Interviewer: The target is the HTH-type transcriptional repressor NicR from Micrococcales: MFPVSEPADRAPGCPALGATGLPALADLANLVRSTIGAVADRHDLTPSQGQLLCVLIDGPLRMADLARRLGVEKAALTGLVDRVERRSLVERRPVPGDRRSVDVVLTDAGSSAVDMFHADVAQALDALLSGLTDDERSVFQRITETVIAGHRAPDGASATGTIDPAIASSRP

The starting design is a 71-residue minibinder: SAREDRMMAEMLYFLFRRHYRKLRERAREAGGEEREALLREAREYYRAYSALGYALVPGKSLEEIERILRV

This is the structural model for those sequences.
Amino acid sequence: MFPVSEPADRAPGCPALGATGLPALADLANLVRSTIGAVADRHDLTPSQGQLLCVLIDGPLRMADLARRLGVEKAALTGLVDRVERRSLVERRPVPGDRRSVDVVLTDAGSSAVDMFHADVAQALDALLSGLTDDERSVFQRITETVIAGHRAPDGASATGTIDPAIASSRP
Amino acid sequence: SAREDRMMAEMLYFLFRRHYRKLRERAREAGGEEREALLREAREYYRAYSALGYALVPGKSLEEIERILRV
């Protein structure tokens, strides 16, 4: 009989790193996507309506700029704006000196709707982690940040895009 | 789909960036432990929206990304 007292170690097909991680990453991505989608549905926001409100956060946009930004034709944008304006979340305002141009503006109700939507998104995402201990949350956050940072482009992003000026001055 | 994923990423970028700015404003008026908690939360939002920005517009600085996505 052969003298080997233990099985040869080199089992073919040792798992590669990705073999155990890929299903978990895909499942997590789908869970996050579906969670945010469910929040949007509860707020009666289609993806296009949500996008419309969010791009207006920083101020008014011309209809032409909105159409380009949302990747839609003017007729489709007109219908989208009409539906959101009927909900009082945006309004059209004339552009002084340009009779052909119209600004679309987030109303106070629209700003409040955006804030409420954000609060529910934040709460829903936080709830996904509710089954973790505090230590597990800390590890999860650190590991995910490391993975994401490893795929960030190093161009002009290295110093300016990564460092928050408020955070850089936060030490007493 | 890829289009829907991009729309969601862009939506989250603007939502998180808005909240980050609100947290910074609140922190300017706060002190002590409240200020430190606000800045800690703001740091989380900054990392989140900057990561979304870099994914949406690869190879640009965050300043350039803000200009590109605003228009």

Where do they meet?

Designer: The binder's first helix lies along a largely hydrophobic patch formed by the target's I36, C54, V55, F117 and H118, bordered by the charges of R33, D58, R69 and D115. Its second helix reaches the target's C-terminal stretch, from about R152 to I167. All structures and binding changes here are a computational model's predictions, not experimental observations.

Interviewer: The first round changes the binder with L12->F + V71->L. What happens?

Designer: The variant is expected to be a much weaker binder, so the starting sequence remains the working design. L12, on the first helix, rests against the target's I36, while the terminal V71 only grazes its D65, R68 and R69. Phenylalanine may crowd I36, but the variant has no reliable placement on the target, so I can't trace the cause.

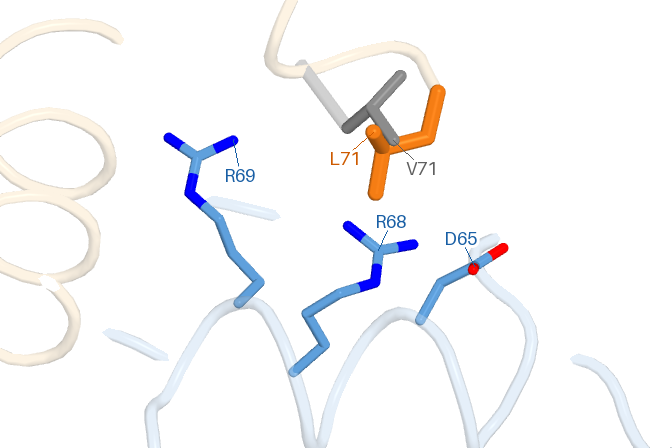
V71->L by the target's D65, R68 and R69, overlaid on the earlier pose, with the old side chain gray, the new one orange and target residues blue. The close-ups each come from a single predicted structure, whose polar contacts are dashed; the description keeps to bonds found in a majority of the models.

Interviewer: What about M11->F + R40->E + L62->R?

Designer: A much weaker binder is expected, and the changes are dropped. The binder's flexible M11 fits against the target's G50, C54 and F117, where a rigid ring might not. R40, on the second helix, has no lasting contact, and L62, on the third, touches the target's G161. No dependable complex emerges to separate the three effects.

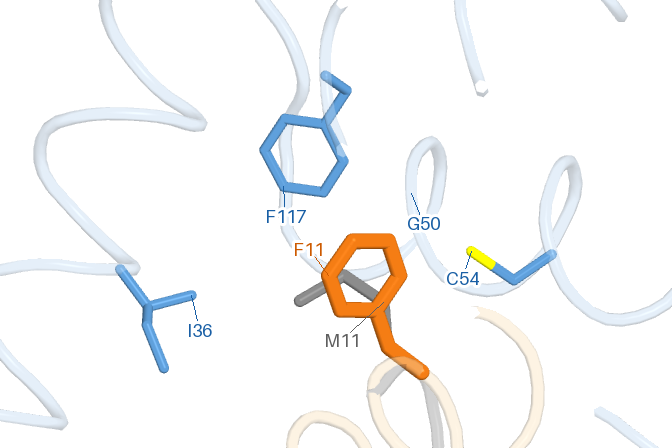
M11->F, overlaid on the earlier pose, among the target's I36, G50, C54 and F117.

Interviewer: And L15->Y + K22->Y, both on the first helix?

Designer: That is expected to be a far weaker binder, so neither stays. L15 nestles against the target's C54, F117 and H118, and K22 forms a salt bridge with its D115. Tyrosine brings bulk and a hydroxyl to the first spot and removes the charge from the second. Either could matter, and the variant's position is too uncertain to say.

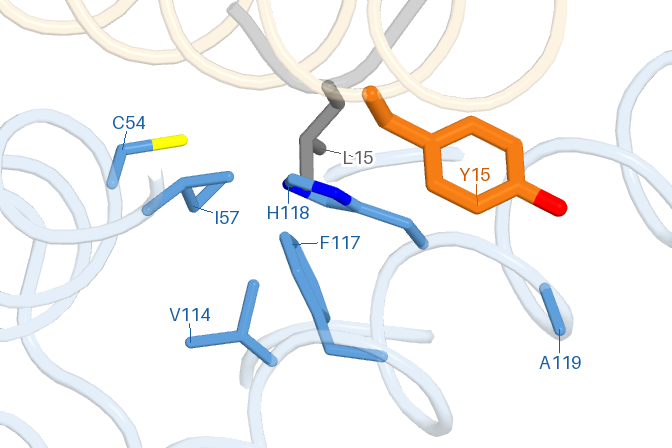
L15->Y with the target's C54, I57, V114, F117 and H118.

Interviewer: How does H19->F + K60->S fare?

Designer: It is also expected to be a much weaker binder and is set aside. The binder's H19 lies against the target's H118, and its loop residue K60 just brushes the target's A157. Phenylalanine is larger and less polar than histidine, but without a credible pose the contacts don't explain the loss.

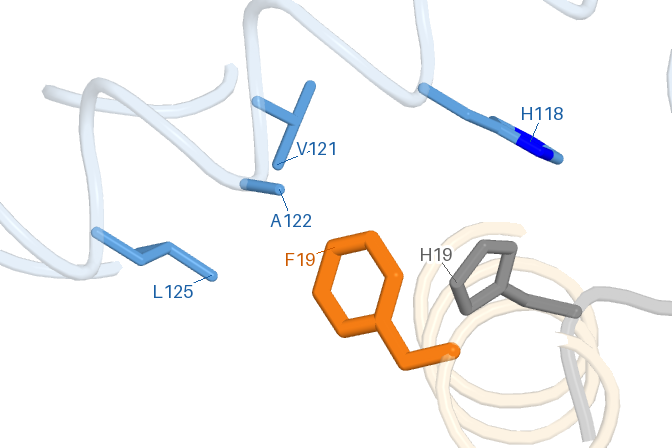
H19->F near the target's H118, V121, A122 and L125.

Interviewer: What comes of M8->Y + F14->P?

Designer: The expectation is a far weaker binder with no settled pose, so the working design stands. M8 leans on the target's R33 and I36, and F14 covers its C54, V55 and R69. Proline lacks a backbone hydrogen-bond donor and could kink the main binding helix, though tyrosine may contribute too.

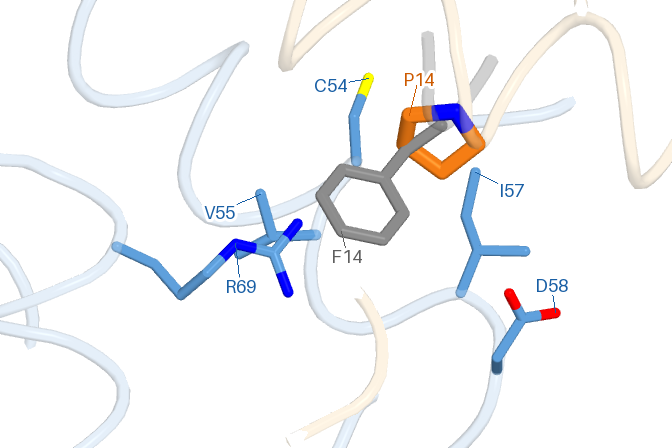
F14->P beside the target's C54, V55, I57, D58 and R69.

Interviewer: Now R43->W + Y54->Q + L62->H, on the second and third helices?

Designer: This is expected to be a weaker binder and isn't kept. The binder's position 43 trades the target's I167 for its I163, D164 and P165, while the binder's Y46 shifts from I163 to P165. Q54 retains the target's R152 but loses A157, and H62 leaves G161, scarcely reaching D155. The tryptophan's new packing apparently doesn't offset the other effects.

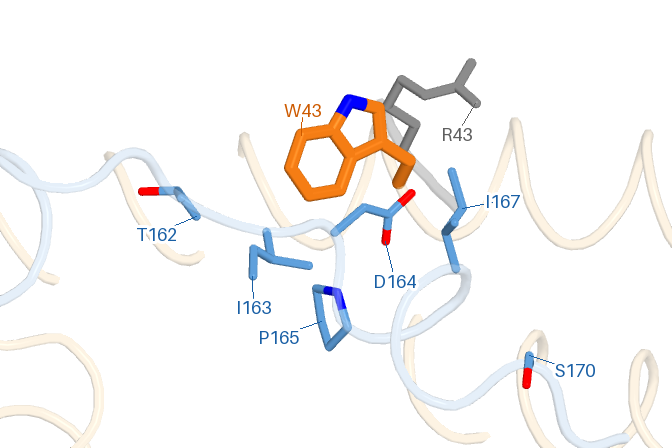
R43->W with the target's I163, D164, P165 and I167.

Interviewer: What do E10->D + F14->L do on the first helix?

Designer: They give what is expected to be a stronger binder, and it becomes the working design. D10 keeps glutamate's hydrogen bond to the target's Q51 and salt bridge with its R69, and adds packing against Q51. L14 still covers C54 and V55 but no longer touches R69. Smaller side chains may let the helix sit more snugly, although I can't divide the credit.

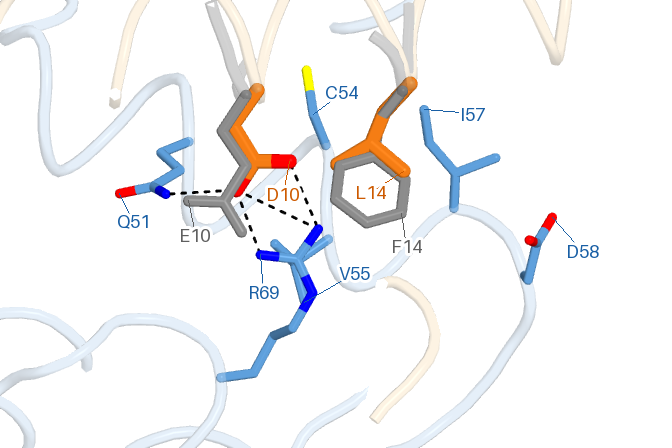
E10->D and F14->L facing the target's Q51, C54, V55 and R69.

Interviewer: Then L14->F + F16->A?

Designer: The result is expected to be a weaker binder, so L14 and F16 stay. The restored F14 touches the same target residues as leucine, C54 and V55, while alanine cannot reach the target's H118 as F16 does. The binder's M11 also slips from F117 toward Q51. Losing the ring against H118 is a plausible cost, but it isn't tested alone.

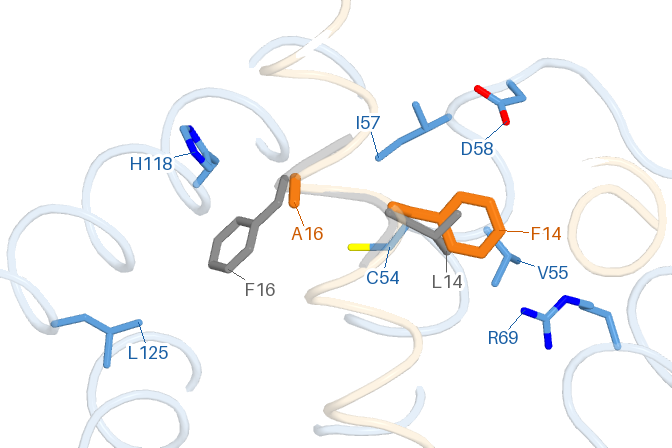
L14->F and F16->A with the target's C54, V55 and H118.

Interviewer: How about M7->Q + R43->E?

Designer: It is expected to be about as strong a binder, and the working design is unchanged. Q7, early in the first helix, keeps methionine's packing on the target's P47 and Q51, and its amide adds hydrogen bonds to S48 and Q51. E43 touches the target's I167, where R43 now has no stable partner, but the binder's M11 loses F117. The gains and losses may cancel.

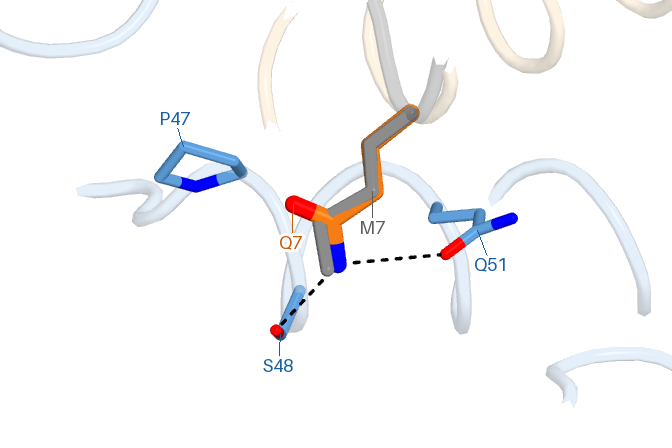
M7->Q beside the target's P47, S48 and Q51.

Interviewer: And D10->E + Y54->R?

Designer: A much weaker binder is expected, and both are discarded. E10 keeps the polar links to the target's Q51 and R69 but loses the packing on Q51. The binder's R54 lies against the target's R152, as tyrosine does, but puts two positive charges together. Repulsion may add to a poorer fit at position 10.

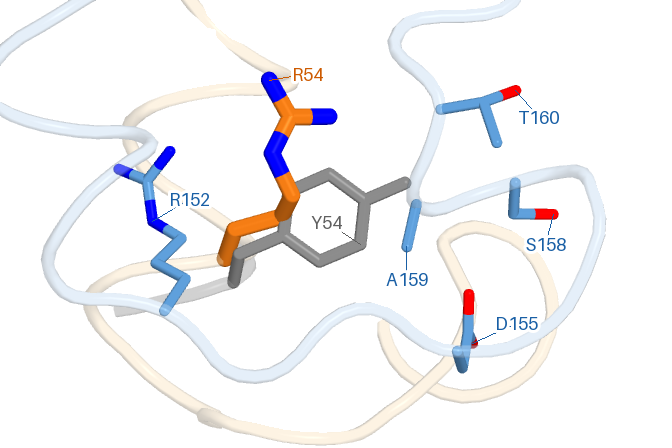
Y54->R near the target's R152, D155 and S158.

Interviewer: What happens with M7->Q + R18->M + R43->E?

Designer: This variant is expected to be a stronger binder, and all three changes enter the working design. Q7 and E43 repeat their contacts from the neutral round, which points to M18 as the difference in this background. The binder's R18 touches the target's I57, hydrogen-bonds to S111 and pairs with D115. Methionine gives up those polar links and packs against I57, V114 and H118. Hydrophobic coverage seems worth more here than the salt bridge.

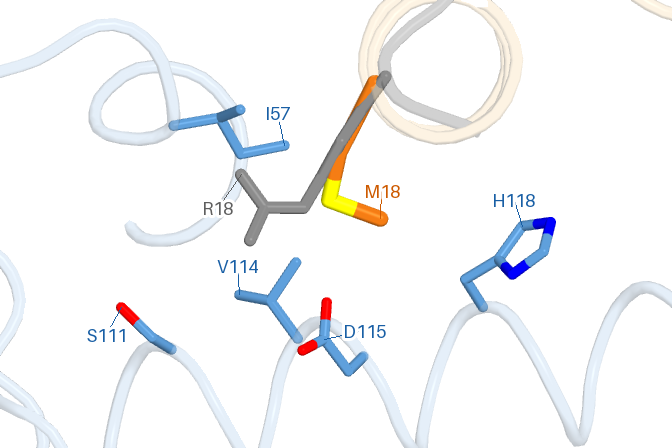
R18->M among the target's I57, S111, V114, D115 and H118.

Interviewer: What about R3->K + L14->A + R17->A?

Designer: That is expected to be a far weaker binder, with no trustworthy pose, and it goes no further. R3 only skims the target's L70, G71 and V72. L14 covers its C54 and V55, and R17 pairs with its D58. The alanines remove both a hydrophobic contact and a charge pair, which probably matters more than the conservative lysine.

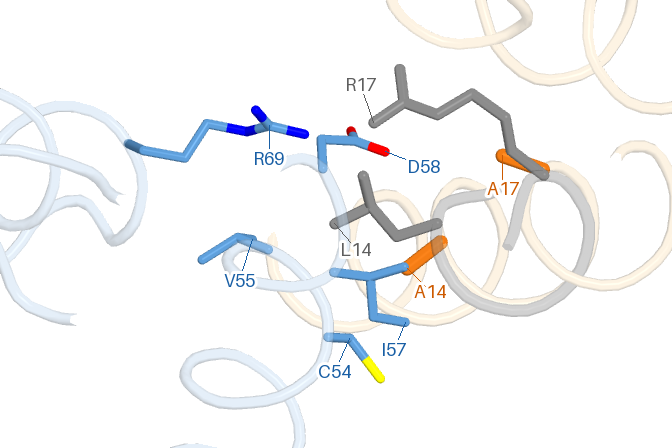
L14->A and R17->A opposite the target's C54, V55 and D58.

Interviewer: And Y20->H + R24->I, farther along the first helix?

Designer: A stronger binder is expected, and this becomes the working design. H20 preserves tyrosine's hydrogen bond and packing with the target's D164. I24 loses arginine's hydrogen bond to the target's A166 backbone but still rests on A166 and I167. A compact hydrophobic side chain may suit those nonpolar neighbors, though the contacts alone don't explain the gain or assign it to either change.

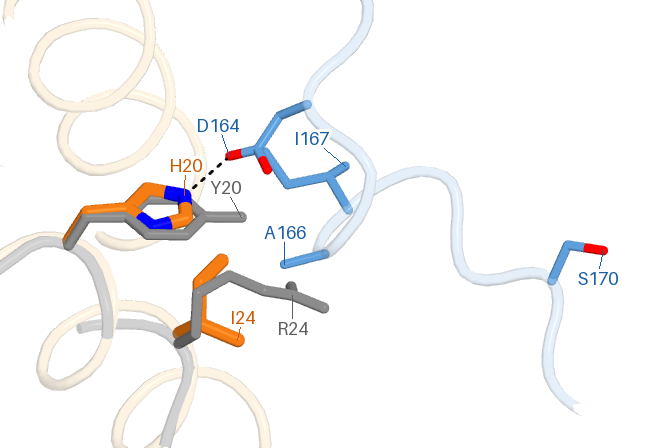
Y20->H and R24->I with the target's D164, A166 and I167.

Interviewer: How does D10->E + F16->Y turn out?

Designer: It is expected to be a much weaker binder, so neither is adopted. E10 still engages the target's Q51 and R69, and Y16 still meets its H118, although the binder's E4 loses the target's P47. These small differences don't account for the drop. Glutamate at 10 has now featured in two large predicted losses, each time with a companion change.

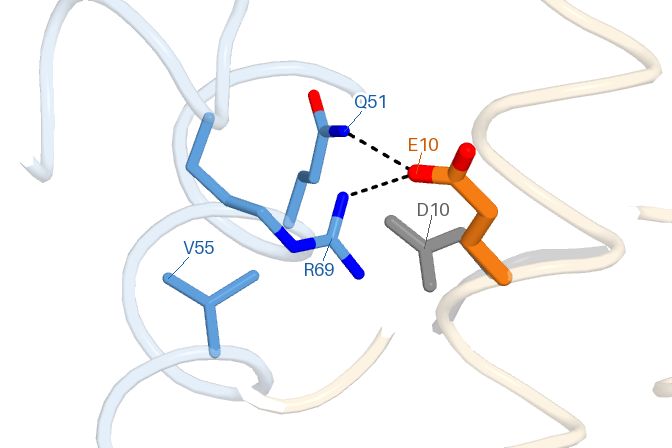
D10->E next to the target's Q51, V55 and R69.

Interviewer: What of Y45->Q + Y54->I, on the second helix?

Designer: The pair is expected to make a far weaker binder and is rejected. Y45 packs against and hydrogen-bonds to the target's H118, and Y54 lies on its R152. Neither replacement holds a contact. The pose shifts, with the binder's H20 losing D164 and its I24 losing I167, which suggests the tyrosines help brace the complex.

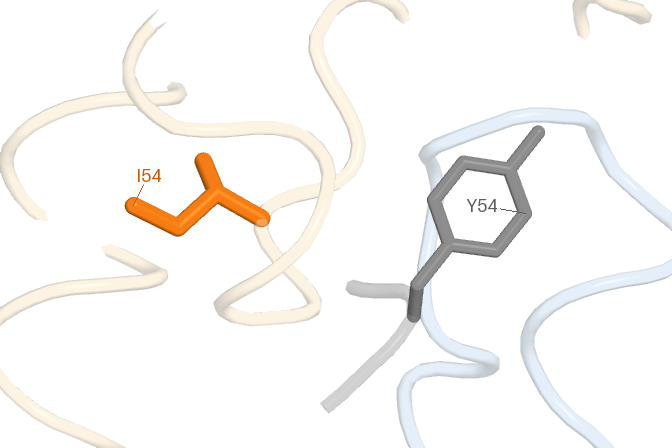
Y54->I, with the old binder overlaid on the new pose and no target residue near enough to draw.

Interviewer: And D10->Q + R70->Y?

Designer: Here too a much weaker binder is expected, and the working design holds. Neutral Q10 keeps the hydrogen bond to the target's Q51 but cannot form the salt bridge with its R69. On the third helix, Y70 touches the target's D58 and hydrogen-bonds through the backbone with R69, but arginine's charge pairing with D58 is gone. Losing two salt bridges is a likely explanation.

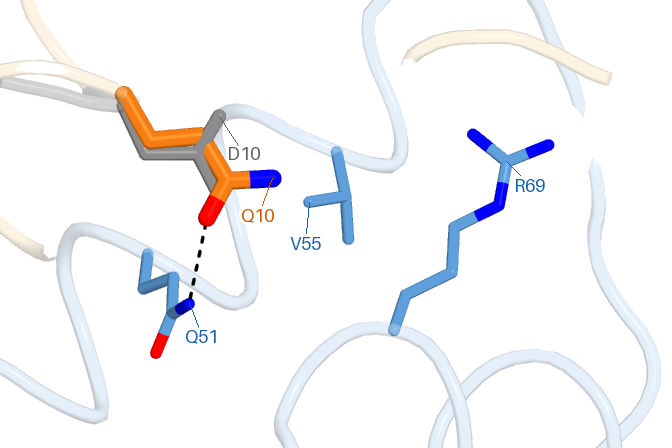
D10->Q by the target's Q51, V55 and R69.

Interviewer: What do R47->K + L69->M bring?

Designer: The variant is expected to be an equally strong binder, more or less, and isn't carried forward. On the second helix, K47 makes only glancing contact with the target's E145, like arginine. On the third, M69 keeps leucine's packing and backbone hydrogen bond with the target's R69. Both changes conserve the chemistry.

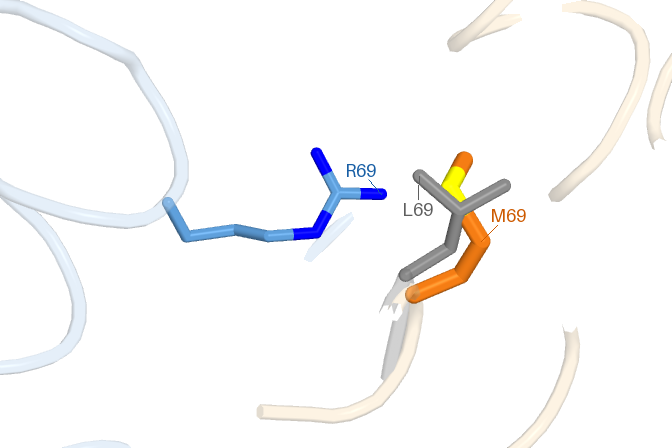
The binder's L69->M against the target's R69.

Interviewer: And Y45->T + R70->Y?

Designer: That is expected to be a much weaker binder and is left behind. The short T45 loses the target's H118, and the binder's F16 loses it too. Y70 hardly reaches the target's D58, in place of a salt bridge. Both positions have figured in other large predicted losses, but neither is isolated.

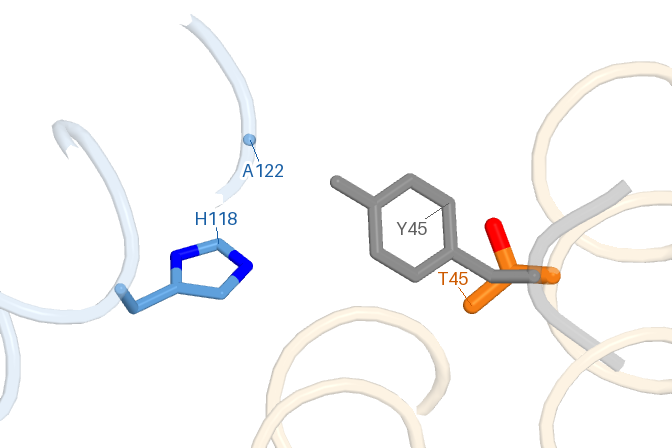
Y45->T near the target's H118 and A122.

Interviewer: Which design comes out best overall?

Designer: The one carrying M7->Q + E10->D + F14->L + R18->M + Y20->H + R24->I + R43->E. It is expected to be a much stronger binder than the start, with a confidently modelled interface, although its R28 and E43 sit near like charges on the target's R171 and D164.

Its sequence is: SAREDRQMADMLYLLFRMHHRKLIERAREAGGEEREALLREAEEYYRAYSALGYALVPGKSLEEIERILRV

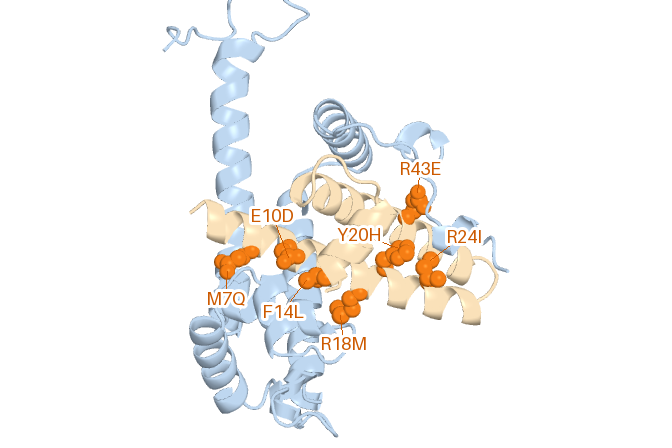
The whole final complex, with the target pale blue, the binder pale orange and side chains that differ from the start as orange spheres.

Interviewer: So what does this target want from a binder?

Designer: The predictions favor an unbroken first helix with medium-sized hydrophobic side chains at binder positions 8, 11, 12, 14, 15 and 18, covering the target's I36, C54, V55, I57 and V114. They favor rings at 16, 19 and 45 around the target's H118, and tyrosine at 54 against its R152. At the edges, they favor a short acidic residue at 10 for the target's Q51 and R69, and positive charges at 17, 21, 22 and 70 for its D58 and D115. Histidine at 20 with isoleucine at 24 suits the target's D164 to I167 stretch.

Most of this evidence comes from combined changes. With that caution, the predictions argue against bulky aromatics in the tight hydrophobic row, proline in the first helix, lengthening or neutralizing D10, stripping the tyrosines from 45 and 54, and placing a positive charge beside the target's R152.